The target is the ascorbate-specific PTS system EIIB component: MARKQPIRVVAACGLGTGTALYLKMTVEEILKKAGIPAVVETADASLAPTITADIIVTGPDLAEMFRQRARAREIVAVTNYGNRAEIQEKLLAAVQRLEG

Our starting design is a 91-residue minibinder: SIMDIIMEMLREMIKVLEKVPSKFISELVAVAKFIINRIEEDEESAEMNRKLEKLFRDFFGDIMMHLKSPEDRAEVRRIYNEAMRRIRAEN

This is the structural model for those sequences.
């Protein structure tokens, strides 16, 4: 009856497109390693009203803006874009909340 | 290798950028350090090299958007140009 669809994840930050691409690559690797089917895209924070996603992964300075303006089920705010362990922990918890 | 060149050149950029008193630049330095760590752990492949080249180009653009000092901009651009010259020589 229900078919499991890939989750939609948007990676966004205010530093630029290269940093967003890095975040996208990190999220992709985490979800692939966890066996979670996902489509991960980058987005410009200025386009928040056009963003629709299951999860937005972003920094703490943008998280509230995304909560107010974007159509996302979960907002993952990381304190350090380069901290893979933090990103993984918060991302997988958000995935679990989507399923529950 | 292309991955070694990118790591080396990112390390050179960090030396310039660590002294810059900017919140945005300090965040970019932190990302650069984590990119280096990821490259050290990743398996080399043609697909990974293409992704890393794009990442390196886009990241250089991010730095230049936030870096204000003409002297620092010139030095980072010099490092970037040297990196691209070496990458082309590998191909």
């Amino acid at each position: 009856m229900a078919r499991k669809q890939p989750i939609r994840v948007v990676a966004a930050c205010g530093l630029g497109t290269g940093t967003a691409l890095y975040l996208k690559m990190t999220v992709e690797e985490i979800l692939k390693k966890a066996g979670i089917p996902a489509v991960v895209e980058t987005a410009d924070a200025s386009l928040a009203p056009t963003i629709t996603a299951d999860i937005i992964v972003t920094g703490p300075d943008l998280a509230e803006m995304f909560r107010q303006r974007a159509r996302a089920r979960e907002i993952v705010a990381v304190t350090n874009y380069g901290n893979r362990a933090e990103i993984q922990e918060k991302l997988l918890a958000a995935v679990q909340r989507l399923e529950g | 290798s292309i991955m070694d060149i990118i790591m080396e050149m990112l390390r050179e950029m960090i030396k310039v950028l660590e002294k810059v008193p900017s919140k945005f630049i300090s965040e970019l330095v932190a990302v650069a350090k984590f990119i280096i760590n990821r490259i050290e752990e990743d398996e080399e492949s043609a697909e990974m090299n293409r992704k890393l080249e794009k990442l390196f180009r886009d990241f250089f653009g991010d730095i230049m958007m936030h870096l204000k000092s003409p002297e620092d901009r010139a030095e980072v651009r010099r490092i970037y140009n040297e990196a691209m010259r070496r990458i082309r020589a590998e191909n």

The site includes a target loop, Gly14 to Gly16, and the helix that follows, bearing Thr17, Gly18, Thr19, Leu21, Tyr22, Met25, Thr26 and Glu29. Another target loop, around Asn80 to Gly82, lies alongside. The binder faces these with its second and third helices.

Every structure and outcome here is predicted, and none is measured. All mutations are in the binder, and each variant is built on and compared with the current lead, initially the starting design.

Binder Leu55, in helix 3, rests against target Gly18, Leu21 and Tyr22. Could you say whether L55M is favourable for binding? No, it is predicted to be unfavourable. No reliable bound arrangement emerges, but flexible methionine may fill this spot less snugly than branched leucine.

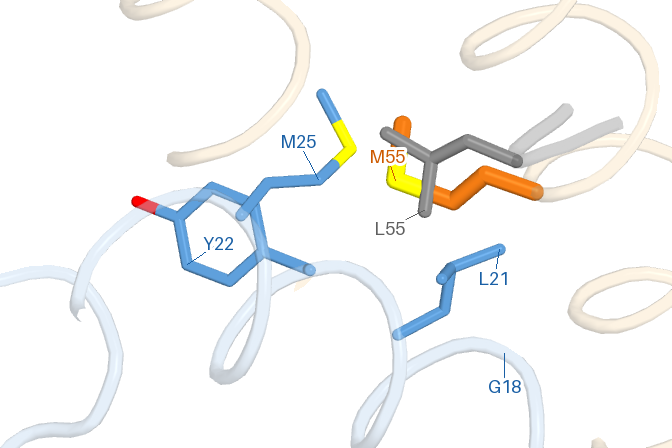
L55M is shown with the old side chain gray, the new one orange, and target Gly18, Leu21, Tyr22 and Met25 blue. Each close-up shows one of several predicted models, with close polar atoms joined by dashes; some don't hold up in repeat predictions, and the text doesn't count them.

In binder helix 2, Glu27 touches target Leu15, and Ala30 grazes target Asn80. What is E27V/A30Q likely to do to binding? Likely nothing, says the prediction, so neither mutation is kept. Binder Val27 still touches target Leu15, Gln30 hydrogen-bonds to target Asn80, and Phe34 reaches target Arg84. The added contacts bring no evident benefit.

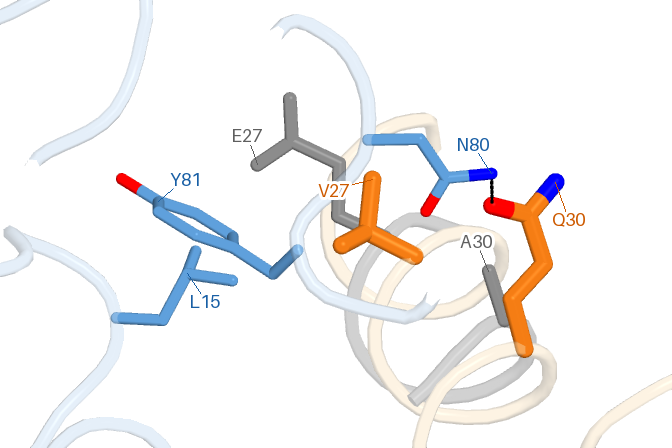
E27V/A30Q appears with target Leu15, Asn80 and Tyr81.

Binder Arg38 hydrogen-bonds to target Thr26 and forms a salt bridge with target Glu29, while lying near the like-charged target Arg84. Is binding lower or higher after R38D/L55W, which also replaces that helix 3 leucine? Far lower, by prediction, with no dependable placement. Aspartate may repel target Glu29, and tryptophan may be too bulky.

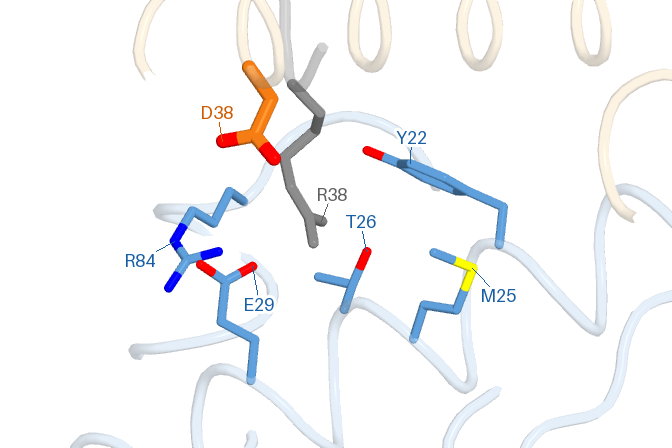
R38D is laid onto the earlier design's pose, near target Thr26, Glu29 and Arg84.

Binder Phe24 leans on target Leu15, and Leu55 on the target helix. Is F24I/L55Y a favourable change? No, it is computed to be strongly unfavourable. The new contacts are uncertain; lost aromatic packing, crowding by tyrosine, or both could be responsible.

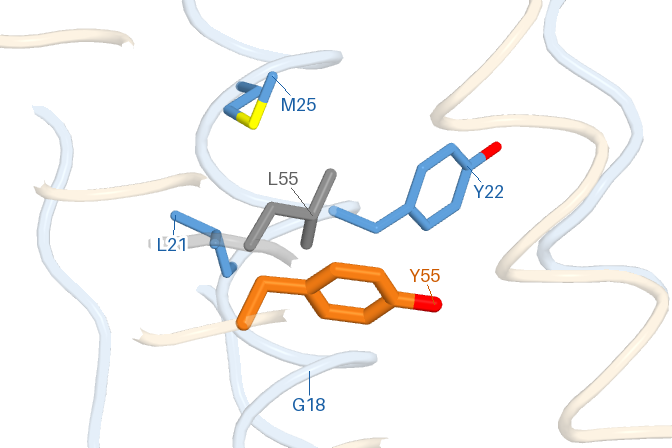
L55Y appears with target Gly18, Leu21, Tyr22 and Met25.

Binder Asp62 touches target Gly16 and hydrogen-bonds to the backbone of target Thr17, Gly18 and Thr19, plus the Thr19 side chain. What is D62L likely to do? Greatly diminish predicted binding, leaving no trustworthy complex. A helix's first turn exposes backbone NH groups that suit a carboxylate, and leucine presumably fails because it cannot accept their hydrogen bonds.

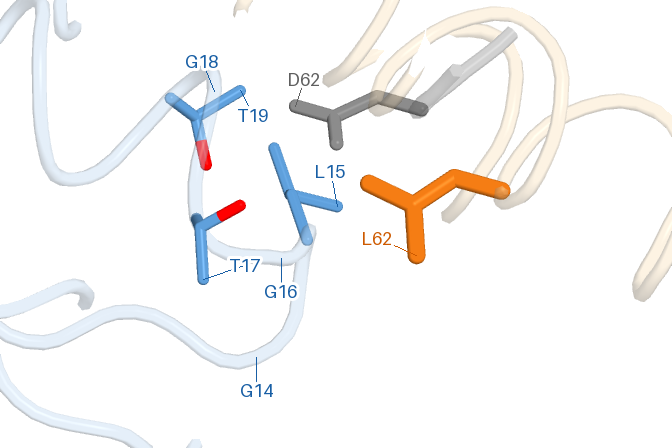
D62L is shown beside target Gly14 through Thr19.

Binder Val31 sits against target Tyr22, while Asp58 skims target Thr17, Gly18 and Leu21. Is binding lower or higher after V31Y/D58Y? Lower, the prediction says. The binder cannot be placed reliably, perhaps because one or both rings lack room.

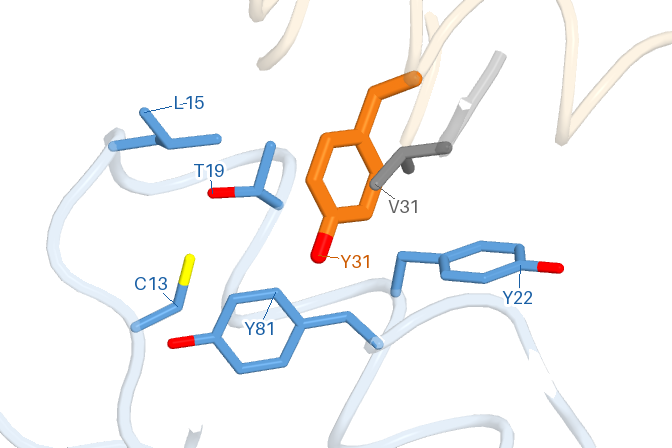
V31Y appears with target Leu15, Thr19, Tyr22 and Tyr81.

Return to binder Leu55, against target Gly18, Leu21 and Tyr22. Would you call L55W alone favourable? No, it is predicted to be very unfavourable, with no settled arrangement. Tryptophan therefore suffices for a large loss without R38D, probably by overfilling the space against the target helix.

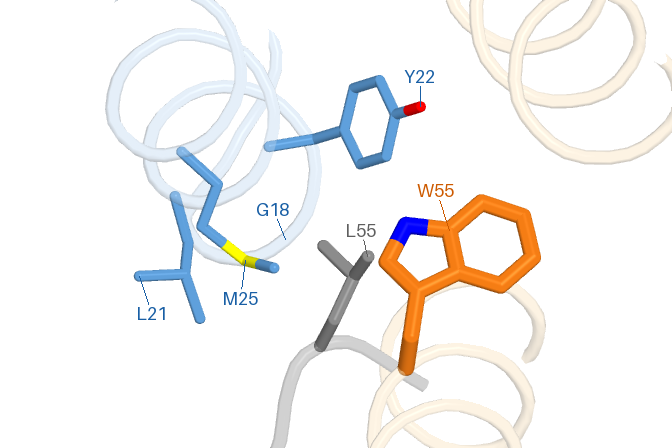
L55W is shown with target Gly18, Leu21, Tyr22 and Met25.

Binder Leu28 contacts target Leu15, and Ile35 contacts target Tyr22. What should we expect from L28K/I35V? Sharply diminished predicted binding. The geometry is unresolved, but lysine may bring charge into a greasy contact while valine shortens the reach to the tyrosine.

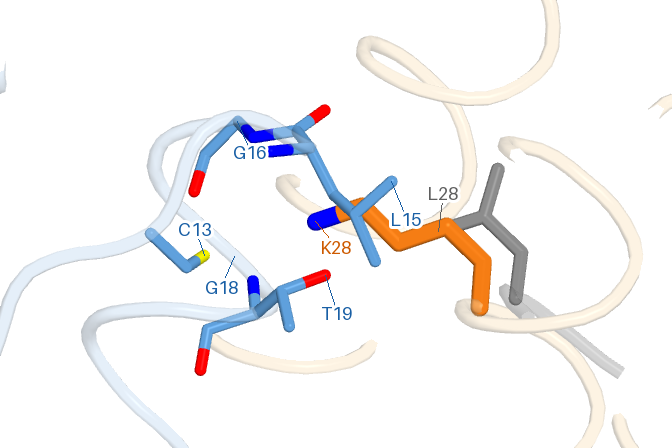
L28K is laid onto the earlier design's pose, near target Leu15, Gly16 and Thr19.

Binder Phe34 lies against target Gly82 and Asn83, and His66 hydrogen-bonds to the backbone of target Leu15. Is binding lower or higher after F34I/H66I? Far lower, as computed, with no credible placement. Isoleucine cannot supply histidine's hydrogen bond, though we cannot separate the two mutations' effects.

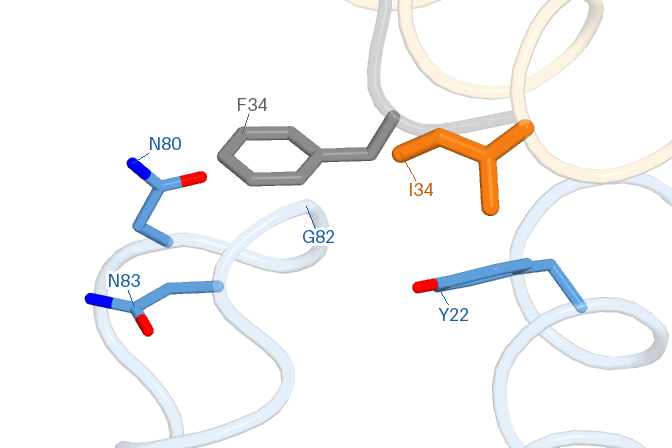
F34I appears with target Tyr22, Asn80, Gly82 and Asn83.

Recall that binder Phe24 touches target Leu15 and binder Asp62 caps the target helix. Is F24W/D62H favourable? No, it is predicted to be highly unfavourable. No dependable contacts emerge; histidine is probably a poor substitute for the carboxylate, and tryptophan may add its own cost.

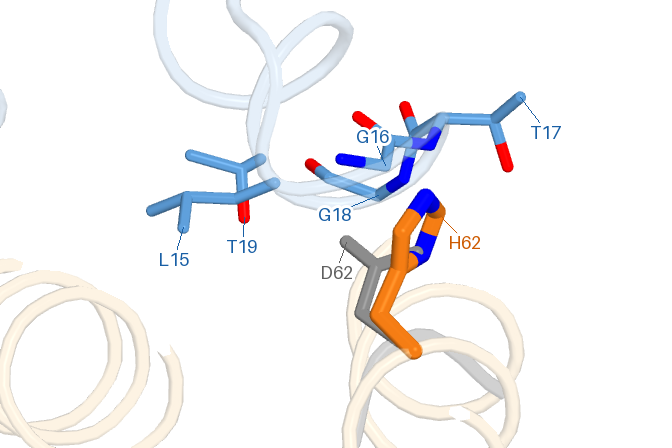
D62H is laid onto the earlier design's pose, beside target Leu15 through Thr19.

Binder Ala30 just reaches target Asn80, and Asp42, in a binder loop, sits near the similarly negative target Glu29. What is A30Q/D42Q likely to do? Enhance predicted binding, and this variant becomes the current lead. Binder Gln30 hydrogen-bonds to target Asn80, Gln42 brushes target Glu29, and Leu55 loses contact with target Gly18. Since A30Q brought no gain alongside E27V, relief of charge repulsion is a plausible explanation, although D42Q is not tested alone.

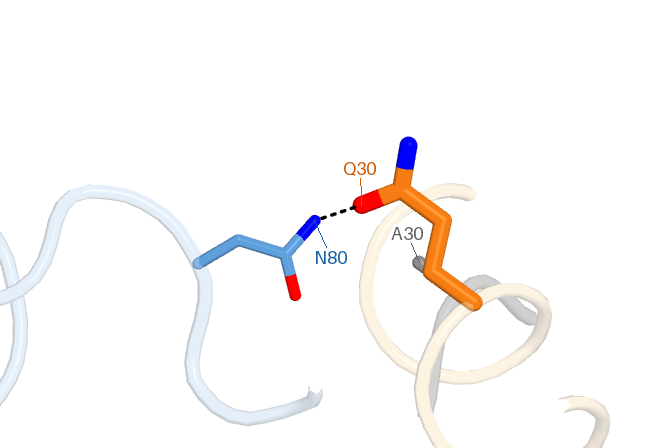
A30Q is shown with target Asn80.

Binder Leu52 has no steady partner on the target, whereas binder Asp62 holds the target helix's first turn. Is binding lower or higher after L52K/D62S? Much lower, by prediction, and the complex is uncertain. Serine is probably too short, and lacks the charge, to replace aspartate; the lysine could also disturb the binder's fold.

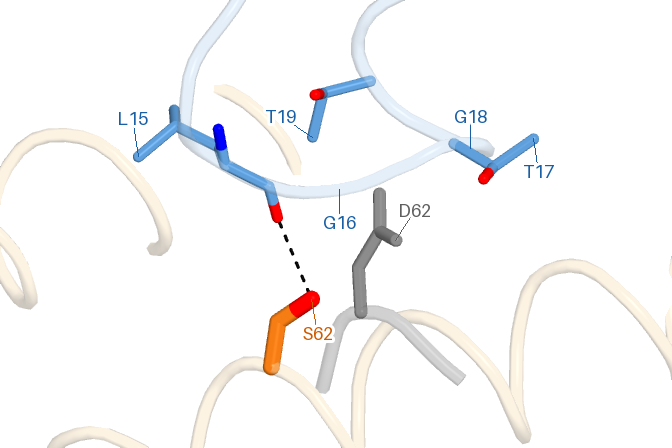
D62S appears beside target Leu15 through Thr19.

Binder Val31 and Leu55 both touch target Tyr22, and the leucine also meets target Leu21. Could V31S/L55V be favourable? No, the computed effect is severely unfavourable. We have no reliable structure, but two smaller side chains, one of them polar, may leave this hydrophobic patch poorly covered.

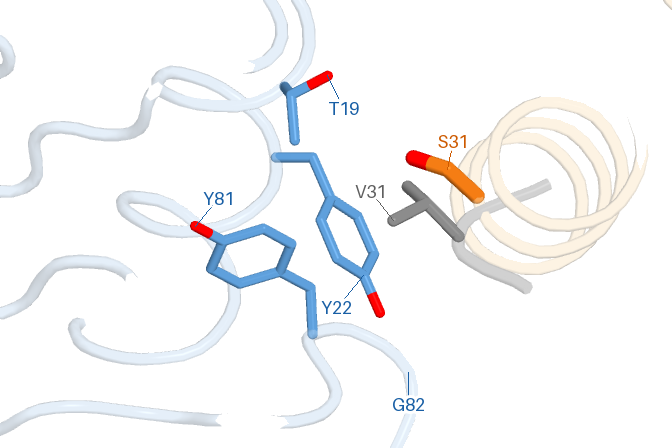
V31S is shown with target Thr19, Tyr22, Tyr81 and Gly82.

Binder Gln30 hydrogen-bonds to target Asn80, and His66 to the backbone of target Leu15. What is Q30T/H66N likely to do? Diminish predicted binding. Neither replacement keeps a steady target contact. Binder Glu27, Val31 and Phe34 pick up packing with target Leu15, Thr19 and Asn80 respectively, apparently too little to repay the lost hydrogen bonds.

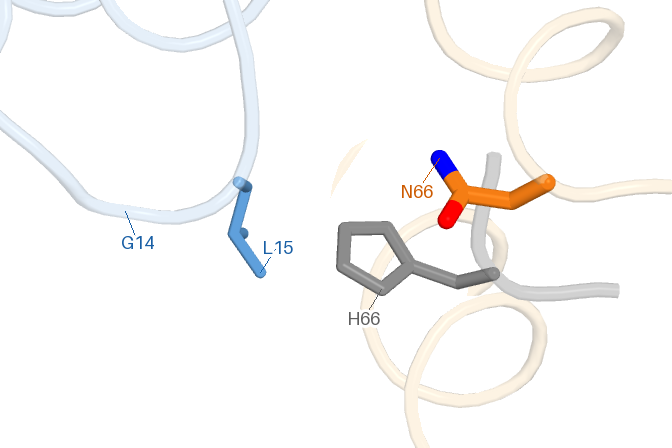
H66N appears with target Gly14 and Leu15.

Binder Lys54 lies along target Leu21, and Asp62 still caps the target helix. Is binding lower or higher after K54Y/D62E? Far lower, the prediction says, with no convincing placement. Glutamate keeps the charge but adds a carbon, suggesting that the cap needs exact reach, although the tyrosine may share the blame.

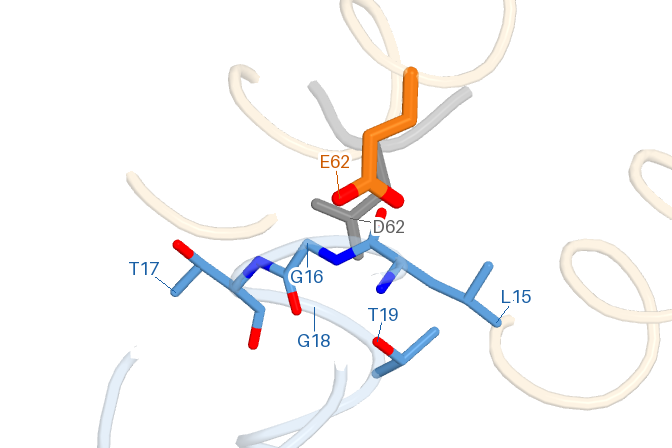
D62E is shown beside target Leu15 through Thr19.

Binder Arg38 bonds to target Thr26 and Glu29 near target Arg84, while Glu75, in binder helix 4, has no steady target contact. Is R38F/E75R favourable? Yes, it is predicted to be, and both mutations join the current lead. Binder Phe38 settles against target Met25, while Arg75 finds no steady partner. Binder Val31 gains contact with target Thr19, Phe34 meets target Tyr22, and Gln42 hydrogen-bonds to target Glu29. Hydrophobic packing and relief from repulsion may together outweigh the lost salt bridge, though a contribution from E75R remains possible.

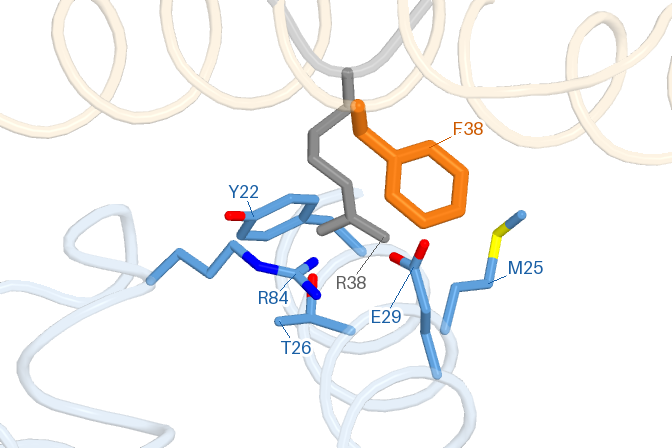
R38F appears with target Tyr22, Met25, Thr26, Glu29 and Arg84.

Binder Asp58 only grazes target Thr17, Gly18 and Leu21. What would D58A do? Likely diminish binding, as computed. Binder Ala58 still skims target Thr17 and Gly18, and Leu55 regains target Gly18. These contacts do not explain the loss; perhaps negative charge helps near the start of the target helix.

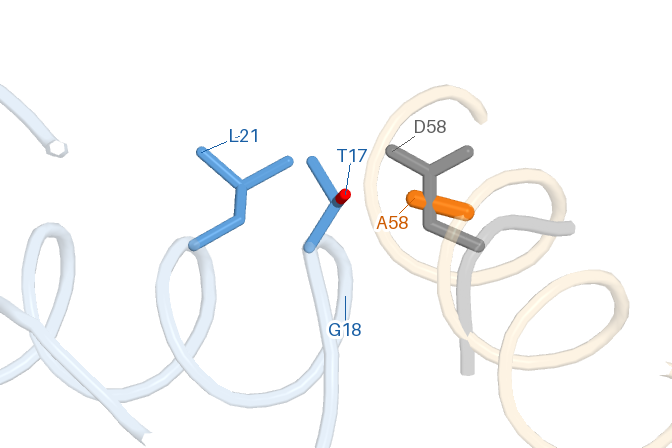
D58A is shown with target Thr17, Gly18 and Leu21.

Binder Phe38 rests on target Met25, which binder Leu52 now touches lightly. Is binding lower or higher after F38R/L52V? Lower, by prediction. Binder Arg38 recovers its bonds to target Thr26 and Glu29, along with its proximity to target Arg84, and Val52 makes no steady contact. Binder Phe34 loses target Tyr22, and Gln42 its hydrogen bond. Although repulsion between binder Glu41 and target Glu29 also disappears, covering the methionine seems to matter more.

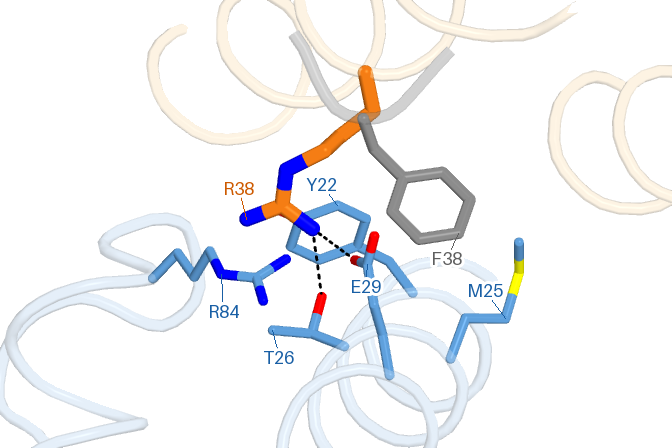
F38R appears with target Tyr22, Met25, Thr26, Glu29 and Arg84.

Binder Phe34 contacts target Tyr22, Gly82 and Asn83. Could you say whether F34G is favourable? Yes, it is predicted to be strongly favourable, and it joins the current lead. Glycine scarcely touches target Tyr22 and Gly82. Elsewhere, binder Lys23 forms a salt bridge with target Asp61, and binder Glu27 meets target Tyr81, though it also approaches that negative aspartate. Removing the ring may let helix 2 seat more closely, outweighing glycine's usual cost to a helix.

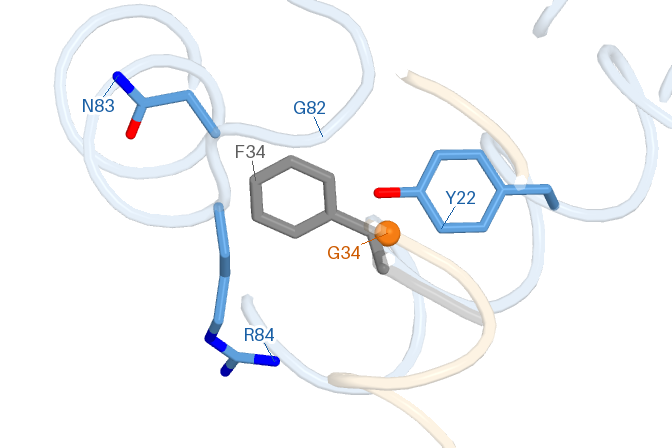
F34G is shown with target Tyr22, Gly82, Asn83 and Arg84.

The best design overall carries A30Q/F34G/R38F/D42Q/E75R and is predicted to bind far better than the start: SIMDIIMEMLREMIKVLEKVPSKFISELVQVAKGIINFIEEQEESAEMNRKLEKLFRDFFGDIMMHLKSPEDRARVRRIYNEAMRRIRAEN

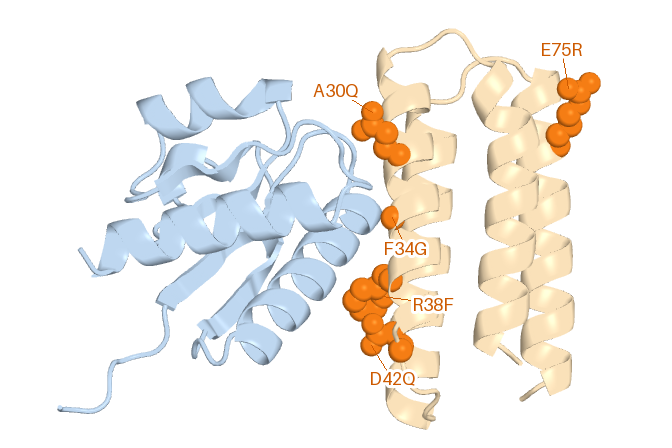
The final complex shows the target in pale blue and the binder in pale orange, with side chains that differ from the start as orange spheres.

So what does this target want from a binder? The predictions favour aspartate at binder position 62 to cap the target helix, with Asp58 nearby and His66 bonding to the backbone of target Leu15. They favour well-fitted hydrophobic side chains: binder Phe24 and Leu28 around target Leu15, binder Val31, Ile35 and Leu55 around target Tyr22, and binder Phe38 on target Met25.

At binder position 34 they prefer glycine to phenylalanine. Around the edge, the favoured design has binder Gln30 bonding to the backbone of target Tyr81, Gln42 bonding to target Glu29, and Lys23 pairing with target Asp61.

Many of these preferences rest on paired mutations. The clearest predicted warnings are against replacing binder Asp62, putting methionine or tryptophan at position 55, and trimming Asp58 to alanine. More tentatively, avoid charged or polar groups in the hydrophobic patches, and acidic side chains facing target Glu29.